# Mutating a minibinder against an Mth938-like protein

The target is an Mth938-like domain-containing protein from Gammaproteobacteria: MDLTLHKPDDTYFVRSFGPEGITVTNTVYPYSLVLSGEKLVSDWPVRSVDALDESHLEPILALEPEIVVLGTGAEHVFPEPKLLMRFYERGIGLETMTTPAACRTFNVLLSEKRNVVAALIQD

The starting binder has 63 residues: NDDDDDDDSKSKEEIIEKAYEEFLKRARYAYEYLRSNGIDISFEKVFRAHLIVFIIEIKKFLN

The predicted pose of the binder on its target:
Amino acid sequence: MDLTLHKPDDTYFVRSFGPEGITVTNTVYPYSLVLSGEKLVSDWPVRSVDALDESHLEPILALEPEIVVLGTGAEHVFPEPKLLMRFYERGIGLETMTTPAACRTFNVLLSEKRNVVAALIQD
Amino acid sequence: NDDDDDDDSKSKEEIIEKAYEEFLKRARYAYEYLRSNGIDISFEKVFRAHLIVFIIEIKKFLN
């Protein structure tokens, strides 16, 4: 009888990142992503934080996040204030950081009972 | 020896204290960034958003 209680389910997590892209579980994604433990959006067309606009928040908010971790690329850049306000006014937990830091933070925050969403900008 | 246990406990406390200070800096900076750009939002809402993340990070660190 196998009593192993912590088998990984079909949870998305960031395994690594590098010049080739972000490896989610076992697949390398060379472009920007929005993901939670249960869902992955691999066609998020944002290449830099200064190109981020209201329409780009829709895929993030559609996942109904309790927490959003925004990776802004190789450098930490604050998004436009109006965009940040969309999260703050909804009571969503929020941190912005470089994309490598966001990958690590997403994994730390990942939980079966808490909906954490990472929005990871890569160029 | 007691020094080893005390050193480990102090190391975790130092990490938590630094994480707390960094959380406060991030929350205050975000609030001032919004305010300086004409966004009228309460400090409480900004603080709470960063606090949620900090609390979970600390819980994960301690487990």

The site on the target runs from Phe78 through a helix bearing Pro81, Leu84, Met85 and Tyr88, across strand residues Ile67 and Gly93 to Glu95, and on toward Leu109 and Arg114. The binder covers it with two helices and their connecting loop.

All structures and binding outcomes here are computed predictions, not measurements. Each step mutates the parent sequence, meaning the best design so far.

## Step 1: Y33F, V46R and K60Q

The binder's Tyr33 packs against target Phe78, Pro81 and Leu84 and hydrogen-bonds to the Pro79 backbone. Its Val46 rests on target Tyr88, and its Lys60 reaches target Val108 and the Leu110 backbone. It would seem that these mutations leave predicted affinity far lower. The model cannot place the binder reliably. Losing the tyrosine hydroxyl or putting a charge at a hydrophobic contact could each be responsible.

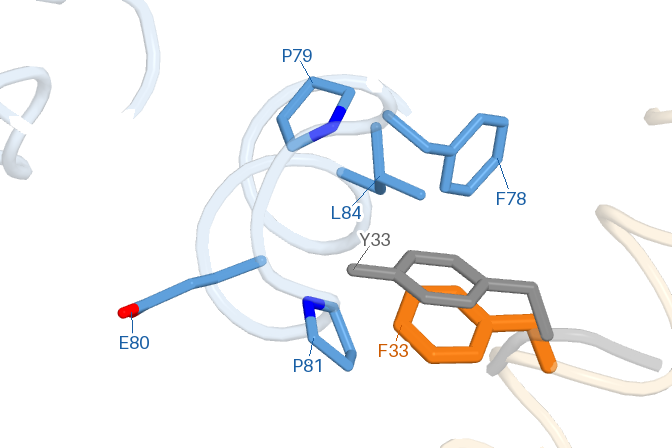
Y33F near target Phe78, Pro79, Pro81 and Leu84, with the old side chain gray, the new one orange and target residues blue. The close-ups each come from a single predicted structure, whose polar contacts are dashed; a bond that most other predictions lack is treated as absent in the text.

## Step 2: V53P

Val53, in the binder's second helix, lies over target Gly93, Leu94, Glu95 and Leu109. Compared with the parent sequence, V53P shows a large loss of predicted affinity. No trustworthy complex emerges. Proline lacks a backbone NH, and probably distorts the helix just where it meets the target strand.

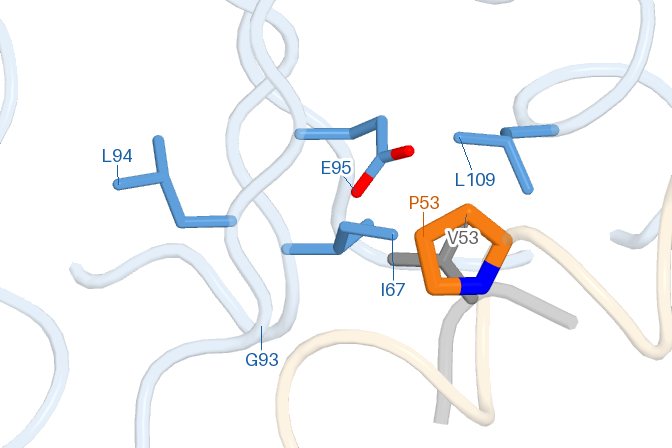
V53P with target Ile67, Gly93, Leu94, Glu95 and Leu109.

## Step 3: Y29F, Y33H and E57D

The binder's Tyr29 joins Tyr33 on target Phe78, while its Glu57 only grazes target Thr105 and Leu109. According to the prediction, these mutations make the binder much worse at holding the target. Its placement is again uncertain. The shorter histidine may fail to reproduce Tyr33's packing and hydrogen bond, although aspartate, a poor helix former, could also contribute.

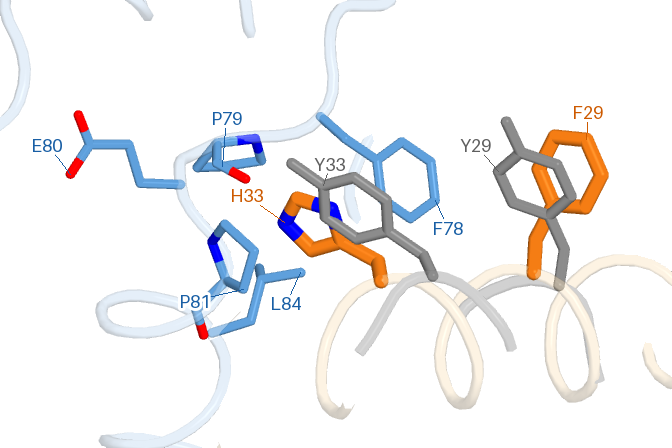
Y33H and Y29F, laid onto the parent's pose, with target Phe78, Pro79, Pro81 and Leu84.

## Step 4: I39M

Ile39, in the binder's loop, touches target Pro81 and Met85. Judged against the parent sequence, I39M confers improved predicted binding. Met39 keeps both contacts and adds target Lys82, and the binder's Leu34 now reaches target Met85. A longer, flexible hydrophobic chain seems to follow this helix surface better than a branched one. I39M is carried forward.

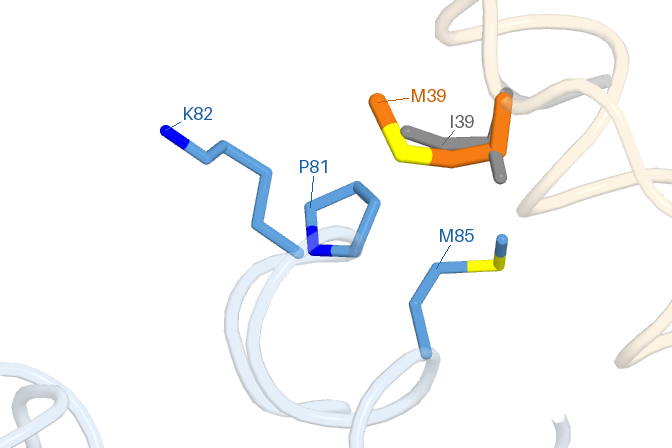
I39M with target Pro81, Lys82 and Met85.

## Step 5: I41F

In the same loop, Ile41 packs against target Met85 and Tyr88. Set against the parent sequence, I41F proves far inferior in modelled binding. Phe41 retains both partners and adds target Glu89, so lost contacts are not the explanation. The rigid ring may fit awkwardly between the loop and the target helix.

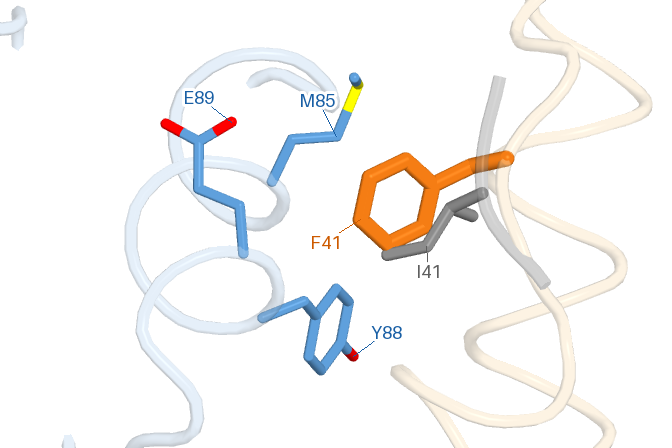
I41F with target Met85, Tyr88 and Glu89.

## Step 6: M39R, D40E and K60A

The binder's Met39 covers target Pro81, Lys82 and Met85, and its Asp40 brushes target Met85 and Glu89. Its Lys60 now touches target Val108 and Glu112 and hydrogen-bonds to Ser111. Predicted binding places this variant far below the parent sequence. Arg39 loses target Pro81 and brings a positive charge close to Lys82, a plausible penalty. Glu40 remains peripheral, but Ala60 also gives up the lysine's contacts, so the cause is not isolated.

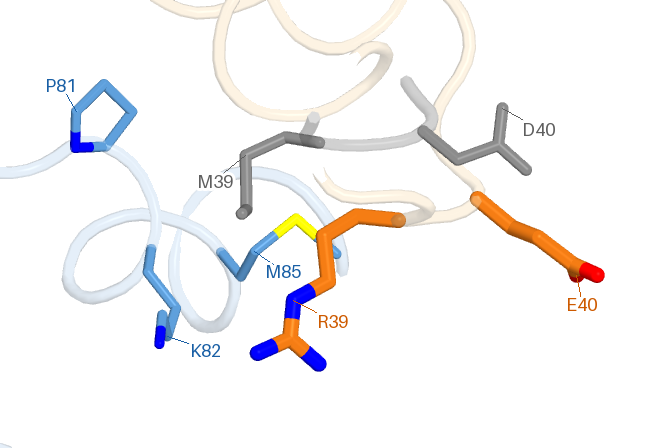
M39R and D40E with target Pro81, Lys82 and Met85.

## Step 7: K45W, R48Q and K59D

In the binder's second helix, Lys45 skims target Tyr88 and Glu89, Arg48 has no stable partner, and Lys59 sits near the like-charged target Arg114. These mutations appear to leave predicted affinity much lower. Trp45 packs against target Tyr88 and Glu89, while Gln48 and Asp59 make no lasting contact. The contacts do not account for the drop; the bulky indole and the removal of three positive charges are both suspects.

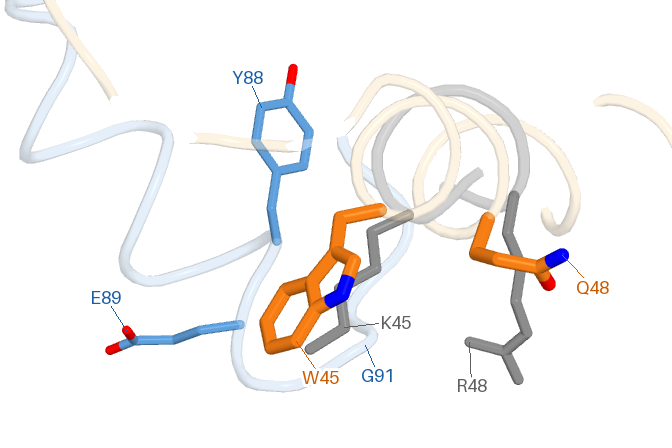
K45W and R48Q with target Tyr88, Glu89 and Gly91.

## Step 8: F23L, K45R and I52L

The binder's Phe23 has no regular contact with the target, its Lys45 is marginal, and its Ile52 sits on target Ile67 and Gly93. Compared with the parent sequence, this variant shows essentially no change in predicted affinity. Leu23 stays out of the interface and Arg45 leans on target Tyr88. Leu52 loses target Ile67, but the binder's Val53 picks it up, which may compensate. None of the three is kept.

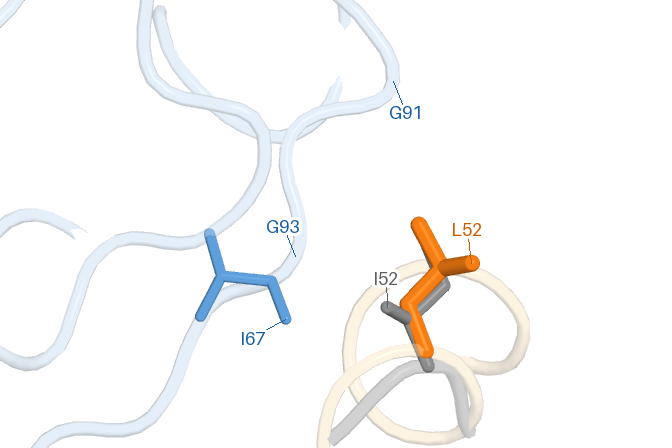
I52L with target Ile67, Gly91 and Gly93.

## Step 9: R26L, V53A and E57R

The binder's Arg26 forms a salt bridge with target Glu95, its Val53 packs on target Gly93, Glu95 and Leu109, and its Glu57 is peripheral. The prediction is that these mutations make the binder far worse at holding the target. Leu26 disengages and Ala53 retains only target Glu95. The binder's His50 loses its packing and hydrogen bond with that glutamate, and its Ile52 leaves target Ile67. Arg57 supplies a replacement salt bridge to target Glu95, apparently too little to make up for the loosened network.

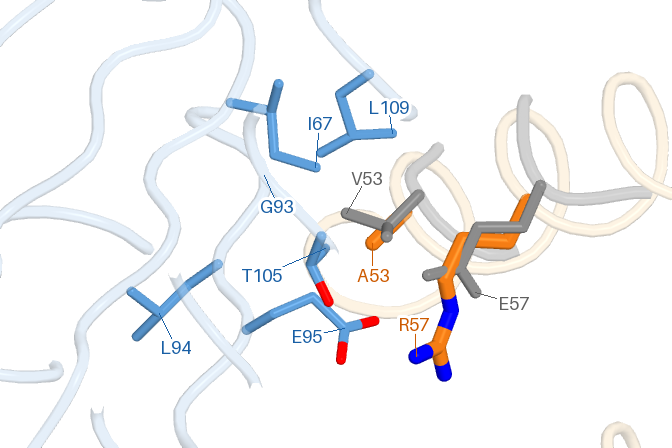
V53A and E57R with target Ile67, Gly93, Leu94, Glu95, Thr105 and Leu109.

## Step 10: N37H

Asn37, late in the binder's first helix, rests on target Pro81. Judged against the parent sequence, N37H confers no appreciable change in predicted binding. His37 makes the same contact, suggesting that either polar side chain can cover this edge. Asn37 stays.

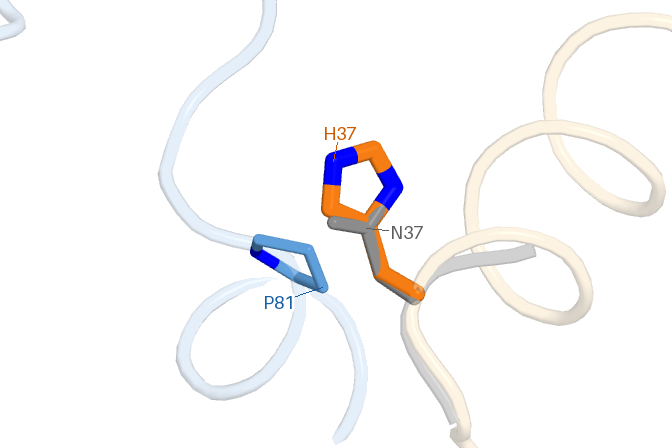
N37H with target Pro81.

## Step 11: A30M, I56P and K60A

The binder's Ala30 scarcely reaches target Tyr88. Its Ile56 packs against target Ile67, Leu109, Glu112 and Arg114, and its Lys60 meets target Val108, Ser111 and Glu112. Set against the parent sequence, this variant proves superior in modelled binding, and all three mutations are carried forward.

Met30 spans target Phe78, Leu84 and Tyr88, plausibly filling hydrophobic space that alanine leaves empty. Elsewhere contacts thin out: Pro56 loses target Ile67, Ala60 keeps only Glu112, and the binder's Val53 leaves target Leu109. Met30 is an attractive explanation, but no mutation here is tested alone. Proline may be easier to accommodate at 56 than at 53 because it lies further along the helix, past the central strand contacts.

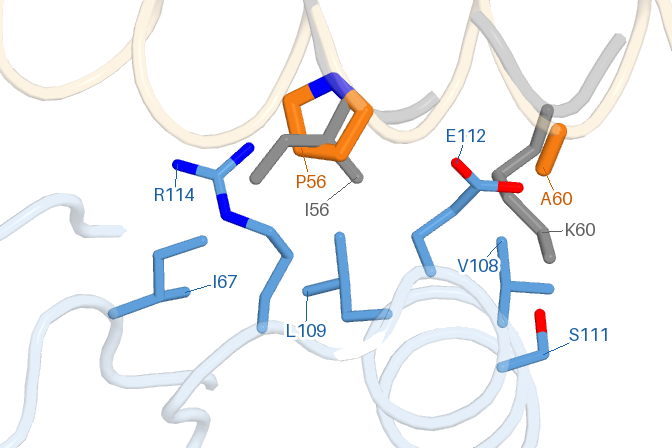
I56P and K60A with target Ile67, Val108, Leu109, Ser111, Glu112 and Arg114.

## Step 12: L34I

The binder's Leu34 nestles among target Pro81, Leu84, Met85 and Tyr88. Predicted binding places L34I about level with the parent sequence. Ile34 keeps all four partners, although the binder's Met30 loses target Leu84 and Tyr88. The patch seems to tolerate some repacking by a similar hydrophobic residue. Leu34 is retained.

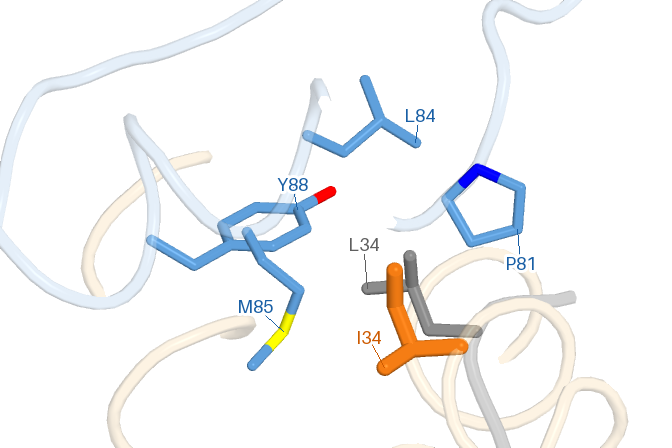
L34I with target Pro81, Leu84, Met85 and Tyr88.

## Step 13: K45F

The binder's Lys45 makes only glancing contact with target Tyr88 and Glu89. It would seem that K45F leaves predicted affinity far lower. Phe45 hardly engages target Tyr88, the binder's Ala49 and His50 both lose their hydrogen bonds to the target's Leu94 backbone, and its Pro56 leaves target Leu109. The second helix appears to shift. Taken with the tryptophan and arginine variants, this suggests that position 45 suits a flexible, positive side chain better than an aromatic one.

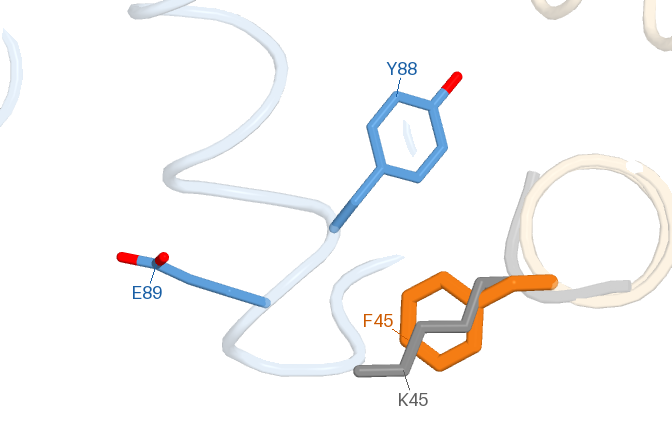
K45F with target Tyr88 and Glu89.

## Step 14: Y29R, Y33V and E57D

The binder's Tyr29 and Tyr33 flank target Phe78, with Tyr33 also bonded to the target's Pro79 backbone; its Glu57 brushes the helix bearing target Leu109. Compared with the parent sequence, this variant shows a large loss of predicted affinity. The model finds no convincing arrangement. Removing both rings probably undoes the packing around target Phe78, though the role of E57D is unresolved.

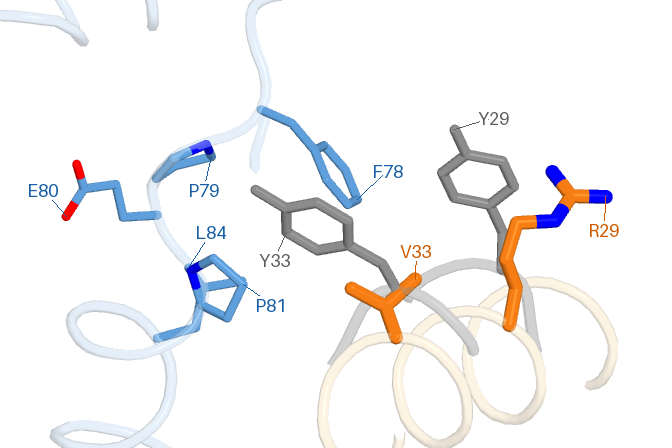
Y33V and Y29R with target Phe78, Pro79, Pro81 and Leu84.

## Step 15: R26H, D40E and A49D

The binder's Arg26 pairs with target Glu95, and its Asp40 grazes target Met85. Its Ala49 packs on target Tyr88 and makes a backbone-to-backbone hydrogen bond with Leu94. According to the prediction, these mutations make the binder much worse at holding the target. No reliable complex results. Aspartate would put a charge into a tight contact, and histidine is probably too short and too weakly charged to sustain the salt bridge; either could be costly.

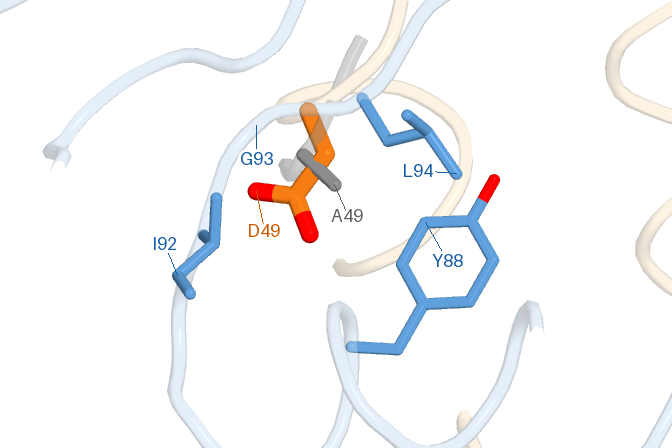
A49D with target Tyr88, Ile92, Gly93 and Leu94.

## Step 16: K59E

The binder's Lys59 now lightly touches target Glu112. Judged against the parent sequence, K59E confers no real change in predicted binding. Glu59 gains a salt bridge with target Arg114 but approaches the like-charged Glu112, and the two effects may cancel. The mutation is not kept.

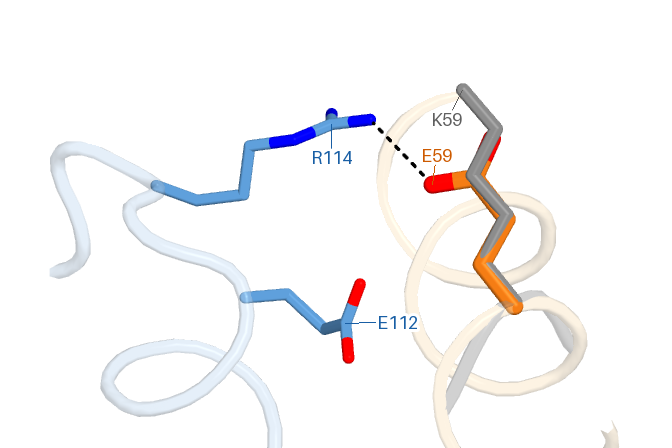
K59E with target Glu112 and Arg114.

## The resulting design

The best design carries I39M from step 4 and A30M, I56P and K60A from step 11. Its modelled interface is confident, and it is predicted to bind far better than the starting binder.

Its sequence is: NDDDDDDDSKSKEEIIEKAYEEFLKRARYMYEYLRSNGMDISFEKVFRAHLIVFIPEIKAFLN

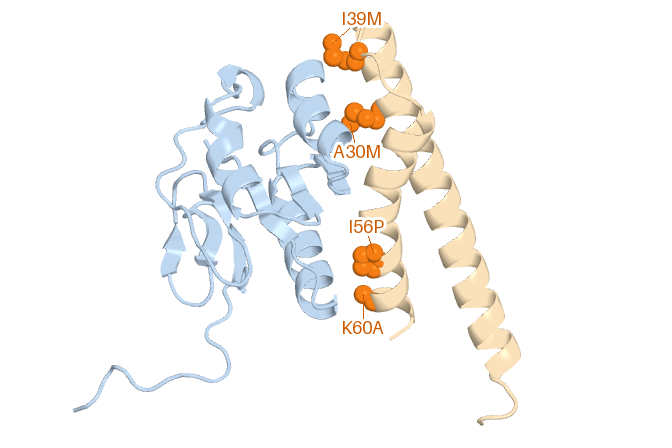
The whole final complex, with the target pale blue, the binder pale orange and side chains that differ from the start as orange spheres.

## What this target wants

The predictions favor nonpolar cover for target Phe78, Pro81, Leu84, Met85 and Tyr88. On the binder, that means methionine at 39, leucine or isoleucine at 34, isoleucine at 41, valine at 46 and probably methionine at 30. Tyrosines at 29 and 33 look worth preserving: every variant lacking Tyr33 loses its predicted pose, though always alongside other mutations.

Along the target strand, the models favor a small residue at binder position 49 and an undistorted helix presenting aliphatic side chains at 52 and 53. The binder's Arg26 and His50 hold target Glu95, while its Ala49 and His50 bond to the target's Leu94 backbone. Positions 37 and 59 allow some latitude, and the best design accommodates proline at 56 and alanine at 60.

The clearest predicted penalties come from phenylalanine at binder positions 41 or 45 and proline at 53. Combined mutations also argue, less firmly, against positive charge beside target Lys82, charged residues at binder positions 46 or 49, and removing Arg26.